The target is a DUF4183 domain-containing protein from Amphibacillus, or possibly a single domain of it.

Target sequence: MNKHRIKGTQVYDWTKKKQCIKISVPIRSAALSIRAETYQYNAQSDGEKYTYTNADERTEYGNRGILDPKKMTLVNLYVNGVLQPTNTYAVKEGELRFQTDRPPIADAPIILHFIKLYLT

Starting minibinder sequence: GLKEIEKLLEKLNEEEQLQAAIISLIIKQRLEAGFSKKLIEDAFDQYFEEKDFSDKAKKVYKAIIKEIFN

A model of the two together, with the target as the first chain:
């Protein structure tokens, strides 16, 4: 970021400005509130398999299984702490399938983070 | 431009407006994680196939994505 600003009101990272937007969505004030429900399915890679199911869940962290992504606002996959592109896996209720050439590295934590946002 | 997108957003129902905000947040998250523009755009093609959005809403969401990346 430069020490001096050339244009008055604009922030100098135009990408952040567009991302921040910008799109101030006017949710009607008629008593709308947003609720968030989240859940994490946790498993650990064996270094060999590409398909994970409810039976693979590490229940010390939760026992709800792999939720139906069609009922979620957003589903994120993390492998060894790294967010995975959606073209590298497929999720349906009860099943996560890796679509990569190699399985996750052995012992890597596998986390599906389910997020449901809704209006009340 | 942004003003035109805001006009289109006002015509959507409240749930569709929330979804527009969610799409903006998803793009921010993916960019901060280091995903390329192309990877994010391709992922939204799949996302729109998997979600049951109206055609009217999808046009607005696609316009938002285009504006963010232009």
């Amino acid at each position: 970021m430069n020490k001096h600003r050339i244009k008055g009101t604009q922030v100098y990272d135009w990408t952040k400005k567009k991302q921040c937007i910008k799109i101030s969505v006017p949710i009607r004030s008629a008593a709308l509130s947003i609720r968030a429900e989240t859940y994490q399915y946790n498993a650990q890679s064996d270094g060999e398999k590409y398909t994970y199911t409810n039976a693979d869940e590490r229940t010390e962290y939760g026992n709800r299984g792999i939720l139906d992504p069609k009922k979620m606002t957003l589903v994120n996959l993390y492998v060894n702490g790294v967010l995975q592109p959606t073209n590298t896996y497929a999720v349906k209720e009860g099943e996560l399938r890796f679509q990569t050439d190699r399985p996750p590295i052995a012992d890597a934590p596998i986390i599906l983070h389910f997020i449901k946002l809704y209006l009340t | 431009g942004l003003k035109e997108i805001e006009k289109l957003l006002e015509k959507l129902n409240e749930e569709e407006q929330l979804q527009a905000a969610i799409i903006s947040l998803i793009i921010k998250q993916r960019l901060e994680a280091g995903f390329s523009k192309k990877l994010i755009e391709d992922a939204f093609d799949q996302y729109f196939e998997e979600k049951d959005f109206s055609d009217k809403a999808k046009k607005v969401y696609k316009a938002i994505i285009k504006e963010i990346f232009n």

Every structure and outcome described here was computed, and none was measured.

## Mutant 1

Asn13→Asp left predicted binding essentially unchanged from the parent, meaning the best design so far, here the starting one. Neither side chain made lasting contact with the target from this binder loop, which probably explains why the added charge mattered little. The change was not kept.

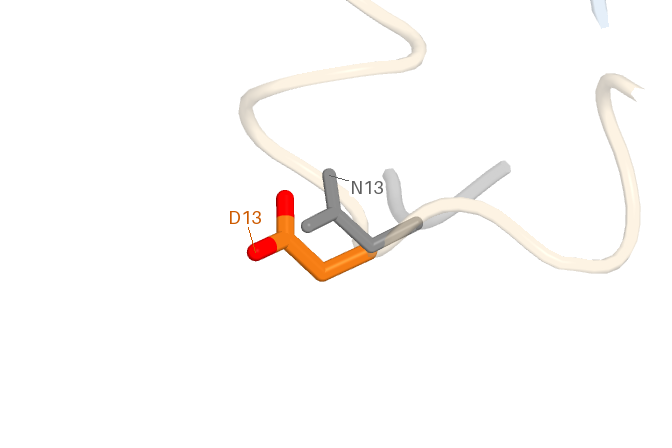
Asn13→Asp, with no target residue near enough to draw; close-ups show the old side chain in gray, the new one in orange and target residues in blue. Throughout, dashed lines are the polar contacts of just the one model drawn; a bond that most other predictions lack is treated as absent in the text.

## Mutant 2

Phe35→Tyr was predicted to impair binding. In the parent, this loop residue rested on the target's Leu83 and Pro85, whereas the mutant could not be placed reliably on the target. The added hydroxyl may have suited that nonpolar patch poorly. Phe35 was retained.

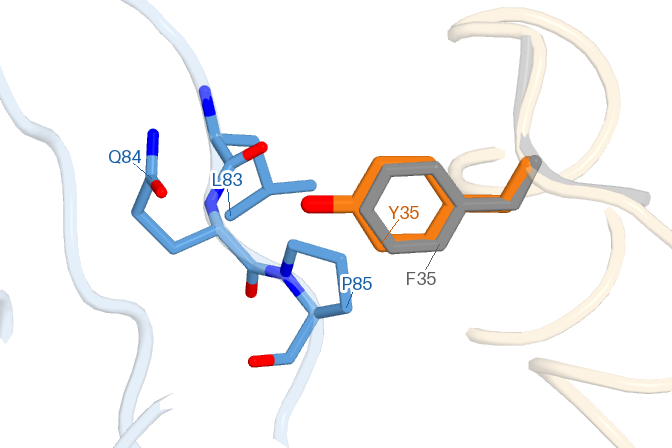
Phe35→Tyr overlaid on the parent's pose, with target Leu83, Gln84 and Pro85.

## Mutant 3

With Leu18→Lys and Ile26→Val together, predicted binding was weaker. Both positions lie in helix 2, where Leu18 had met the target's Ile34 and Leu119, and Ile26 its Leu74. No dependable binding pose emerged. A charge among hydrophobic residues or a shorter reach toward Leu74 could have been responsible, and both changes were dropped.

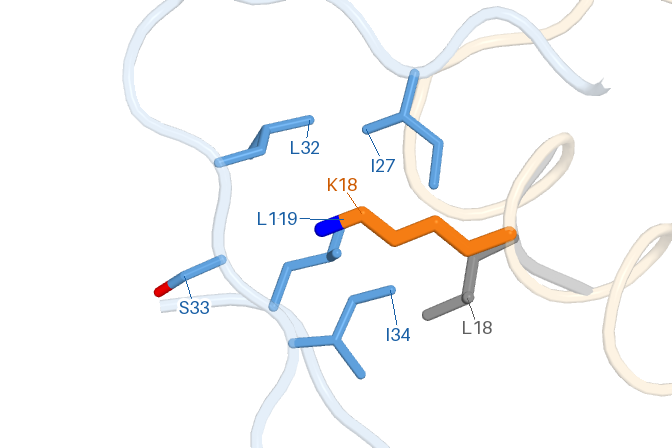
Leu18→Lys overlaid on the parent's pose, with target Ile27, Leu32, Ser33, Ile34 and Leu119.

## Mutant 4

Asn70→Arg made no appreciable difference to predicted binding. The binder's C-terminal asparagine had no stable partner on the target, and the longer arginine only grazed target Gln19, apparently too lightly to matter. The parent was unchanged.

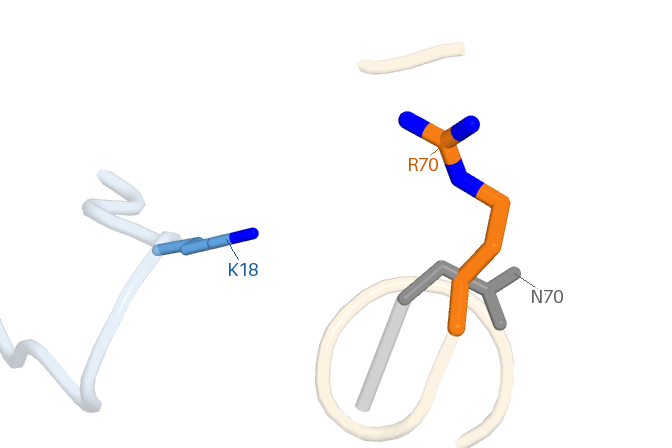
Asn70→Arg, with target Lys18.

## Mutant 5

The pair Leu18→Ile and Arg30→Met was predicted to impair binding, and the mutant's position on the target was uncertain. In helix 2 of the parent, Arg30 hydrogen-bonded to target Asn76 and lay against Leu83. Methionine cannot replace that polar interaction, while β-branched isoleucine might fit target Ile34 and Leu119 less well than leucine did. The two effects could not be separated, and neither change was kept.

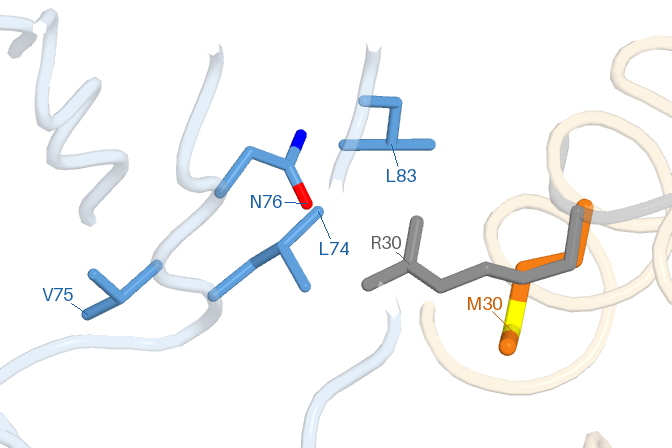
Arg30→Met overlaid on the parent's pose, with target Leu74, Val75, Asn76 and Leu83.

## Mutant 6

After Gly1→Ser, predicted binding stayed about the same. The binder's N-terminal residue formed no persistent target contact in either form, so the new hydroxyl seemed to have nothing to engage. Glycine remained.

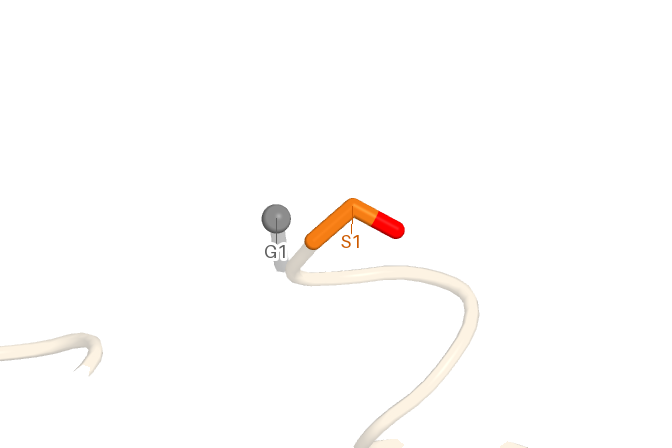
Gly1→Ser, with no target residue close enough to show.

## Mutant 7

Gln29→Phe gave weaker predicted binding. The glutamine, in helix 2, had leaned on target Leu83, but no reliable complex was obtained with phenylalanine. Although an aromatic ring can pair well with leucine, this site also borders the target's polar Asn76 and may need a side chain capable of hydrogen bonding. The change was discarded.

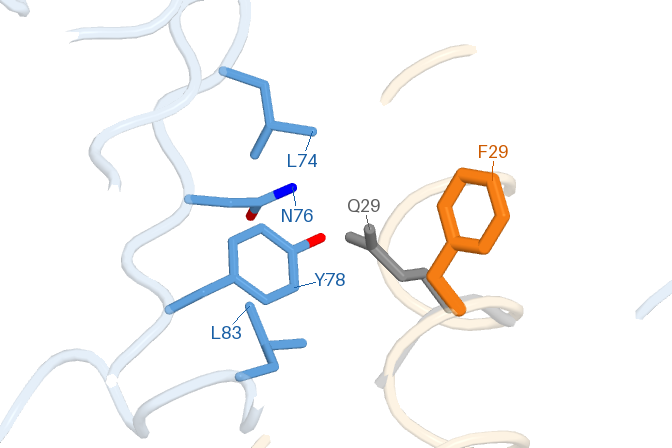
Gln29→Phe overlaid on the parent's pose, with target Leu74, Asn76, Tyr78 and Leu83.

## Mutant 8

Glu14→Pro combined with Leu25→Phe was predicted to improve binding. At the start of helix 2, Glu14 had touched target Arg28 and Leu32, and proline kept only Leu32. Further along that helix, neither Leu25 nor Phe25 held a consistent target contact. Binder Leu18 gained target Ile27, while binder Leu2 lost target Lys22.

Proline often suits the first turn of a helix and may have steadied it, but the contacts did not clearly explain the gain, and neither change was tested alone. This mutant became the parent.

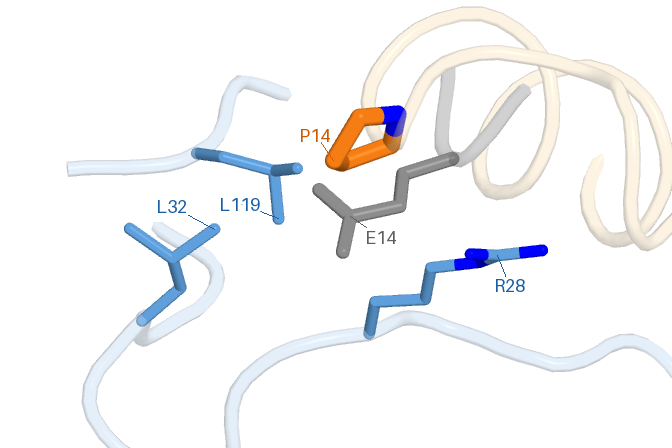
Glu14→Pro, with target Arg28, Leu32 and Leu119.

## Mutant 9

Ser24→Asp had little effect on predicted binding. The serine in helix 2 had no regular target partner, whereas aspartate lay against target Ile23, a nonpolar side chain with little to offer a carboxylate. Binder Leu9 also lost contact with target Pro26. Ser24 was retained.

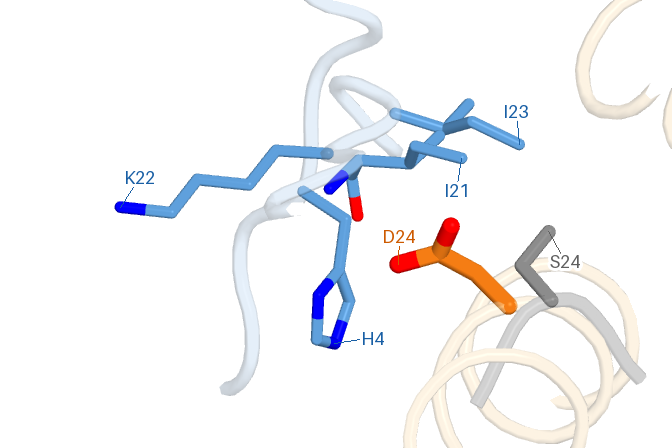
Ser24→Asp, with target His4, Ile21, Lys22 and Ile23.

## Mutant 10

Predicted binding was similar to the parent's with Ile22→Thr. From helix 2, isoleucine had reached target Thr73 and Leu117, while the smaller threonine reached only Thr73. Contact between binder Leu2 and target Ile23 also disappeared. A neutral, β-branched replacement thus seemed acceptable even without Leu117, but it was not carried forward.

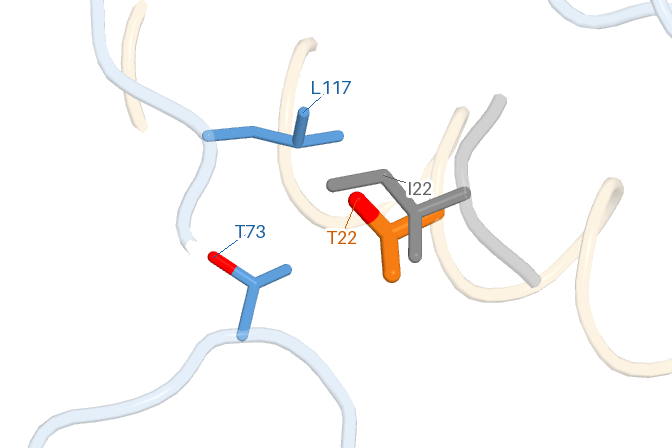
Ile22→Thr, with target Thr73 and Leu117.

## Mutant 11

Glu15→Gln was about neutral for predicted binding. Early in helix 2, glutamate had rested against target Leu119, which glutamine only brushed. Binder Leu39 picked up target Asn87, while binder Leu9 and Leu18 lost target Pro26 and Ile27, respectively. The charge appeared dispensable, though removing it brought no advantage, and the parent stood.

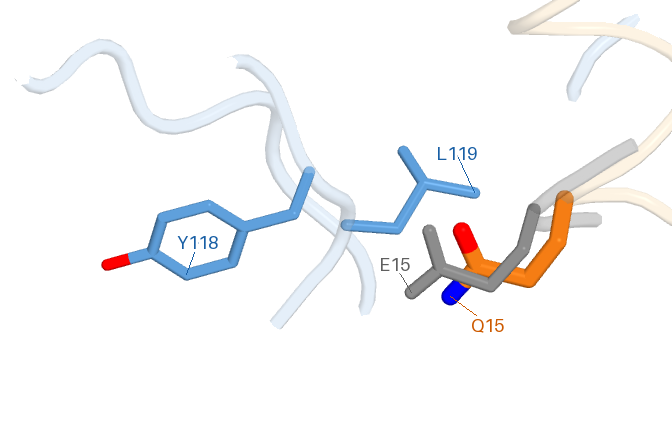
Glu15→Gln, with target Tyr118 and Leu119.

## Mutant 12

Phe35→Trp was predicted to improve binding greatly. Tryptophan preserved this loop position's contacts with target Leu83 and Pro85 and extended them to Gln84. Elsewhere, binder Phe25 settled against target Leu74 and Ile115, and binder Ile5 against target Ile23. Binder Leu9, Leu18 and Ala21 lost target Pro26, Ile27 and Val25, respectively.

The broad indole ring probably covered the target loop more fully and may have shifted how the binder sat. Its success suggested that tyrosine's difficulty here had been its hydroxyl rather than its size. This mutant became the parent.

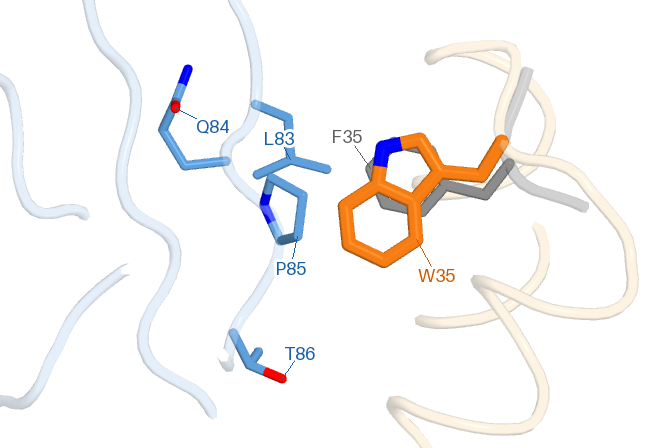
Phe35→Trp, with target Leu83, Gln84, Pro85 and Thr86.

## Mutant 13

With Leu9→Tyr, predicted binding hardly moved. Leucine in helix 1 had contacted target Tyr12 and Val25, and tyrosine kept no stable hold on the target. Those contacts therefore seemed to contribute little. The change was not adopted.

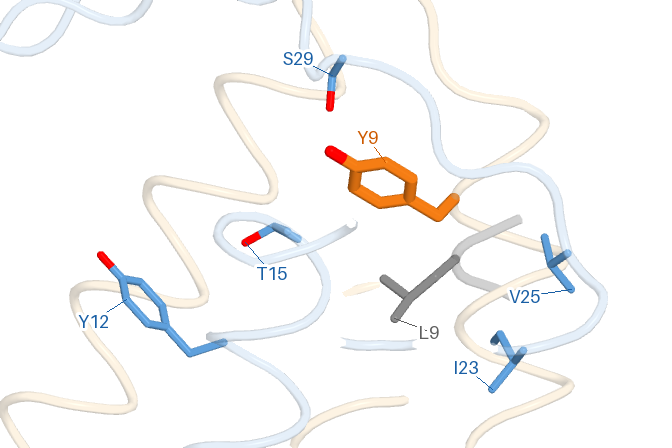
Leu9→Tyr, with target Tyr12, Thr15, Ile23, Val25 and Ser29.

## Mutant 14

Gln29→Leu made predicted binding much weaker. In this parent, Gln29 hydrogen-bonded from helix 2 to target Asn76, whereas leucine merely skimmed target Leu74, Asn76 and Leu83. Binder Phe25 lost target Leu74 and Ile115, and binder Ile5 lost target Ile23. New contacts from binder Gln17 to target Pro26 and Ile27, and from binder Leu18 to Ile27, evidently did not compensate.

Since phenylalanine had also fared poorly here, the glutamine's polar amide was probably what the site needed. Gln29 was retained.

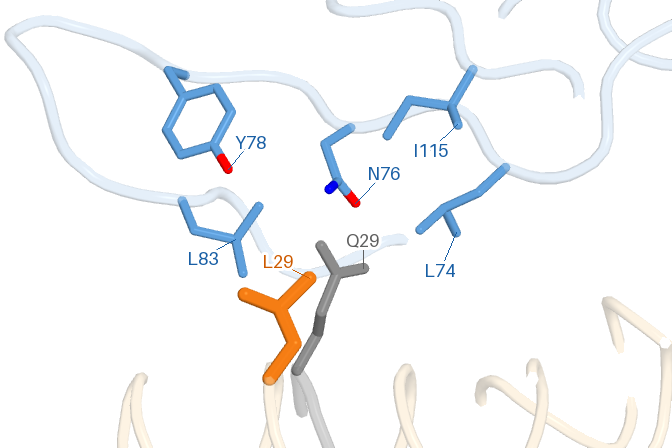
Gln29→Leu, with target Leu74, Asn76, Tyr78, Leu83 and Ile115.

## Mutant 15

Together, Lys28→Leu and Leu39→Tyr were predicted to impair binding severely. Lys28 in helix 2 had formed a salt bridge with target Asp13, and Leu39 in helix 3 had rested on target Pro85. Neither replacement engaged the target consistently. Binder Ile5, Ser24 and Ile64 also lost target Ile23, Tyr12 and Trp14, respectively. Losing the charge pair, the nonpolar fit against proline, or both could account for the result. Both changes were rejected.

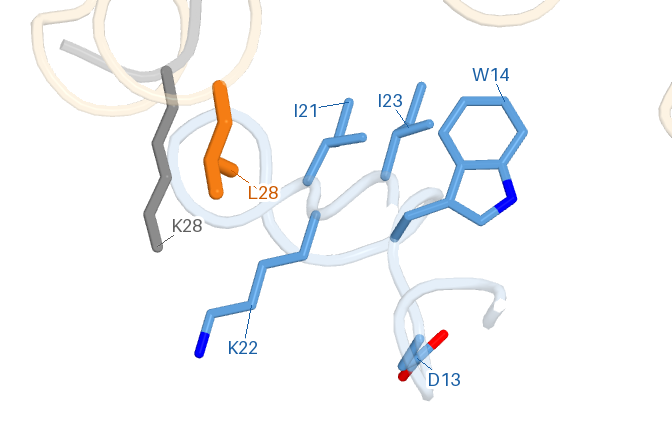
Lys28→Leu, with target Asp13, Trp14, Ile21, Lys22 and Ile23.

## Mutant 16

Predicted binding was far weaker with Ile22→Glu. Isoleucine had touched target Thr73 in this parent, while glutamate hydrogen-bonded to it and also reached Leu117. Binder Leu18 and Phe25 gained target Leu117, and the backbone of binder Leu12 hydrogen-bonded to target Arg28. However, binder Ala33 lost target Leu83, and Trp35 lost target Gln84.

Because neutral threonine had been tolerated in an earlier parent, the likely cost was partly burying a charge beside Leu117, which the new hydrogen bonding apparently could not repay. Ile22 was retained.

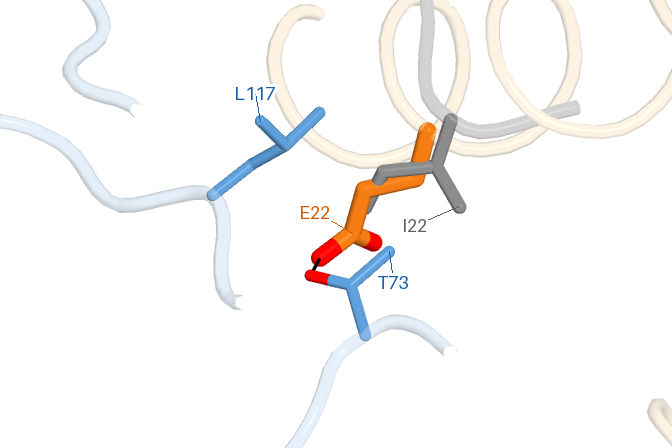
Ile22→Glu, with target Thr73 and Leu117.

## Mutant 17

Ala43→Phe yielded stronger predicted binding. The small alanine in helix 3 had scarcely reached target Thr86, whereas phenylalanine lay against both Thr86 and Leu74. The ring probably filled spare room at the interface, extending the hydrophobic cluster that binder Phe25 and Ile26 formed with Leu74. The change was kept.

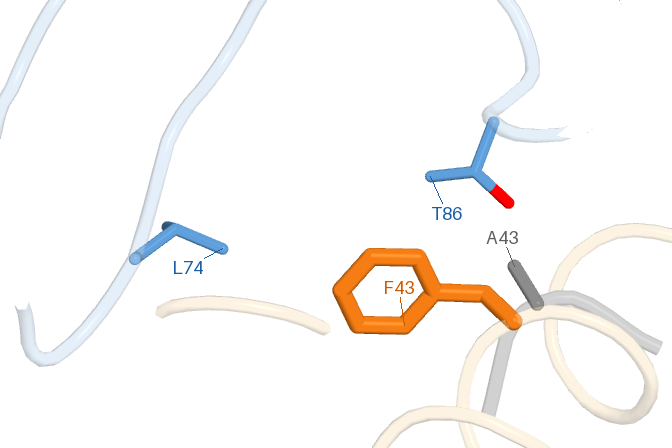
Ala43→Phe, with target Leu74 and Thr86.

## Final design and target preferences

Mutant 17 was the best design overall, carrying Glu14→Pro, Leu25→Phe, Phe35→Trp and Ala43→Phe. Its predicted binding was far stronger than the starting design's, and its interface was modelled with confidence.

Final sequence: GLKEIEKLLEKLNPEEQLQAAIISFIIKQRLEAGWSKKLIEDFFDQYFEEKDFSDKAKKVYKAIIKEIFN

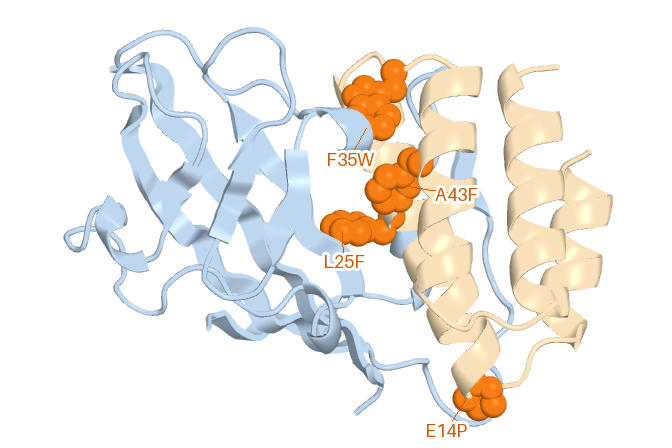
The whole final complex, with the target in pale blue, the binder in pale orange and side chains that differ from the start as orange spheres.

The predictions favored large aromatic side chains at two binder positions: Trp35 over the target's Leu83–Pro85 loop, and Phe43 against target Leu74 and Thr86. Nonpolar binder residues supported these, with Phe25 and Ile26 on target Leu74, Leu39 on Pro85, Leu18 on Ile34 and Leu119, and Ile22 on Thr73 and Leu117. Binder Ile27, Ile64 and Ile68 surrounded target Trp14, though they were never varied.

Near target Asn76, the predictions favored polar partners, supplied by binder Gln29 and Arg30, with direct evidence only for Gln29. Binder Tyr47 and Lys51, both untested, added hydrogen bonds to the target backbone at Pro69, Met72 and Thr73, and binder Ser24 bonded to target Val11 and Trp14.

The predictions argued against phenylalanine or leucine at binder position 29, glutamate at 22 and tyrosine at 35. They also suggested caution in replacing Leu18, Ile26, Lys28, Arg30 or Leu39, although these were changed only in pairs. The substitutions tried at the binder's termini and at positions 9, 13, 15 and 24 made little predicted difference.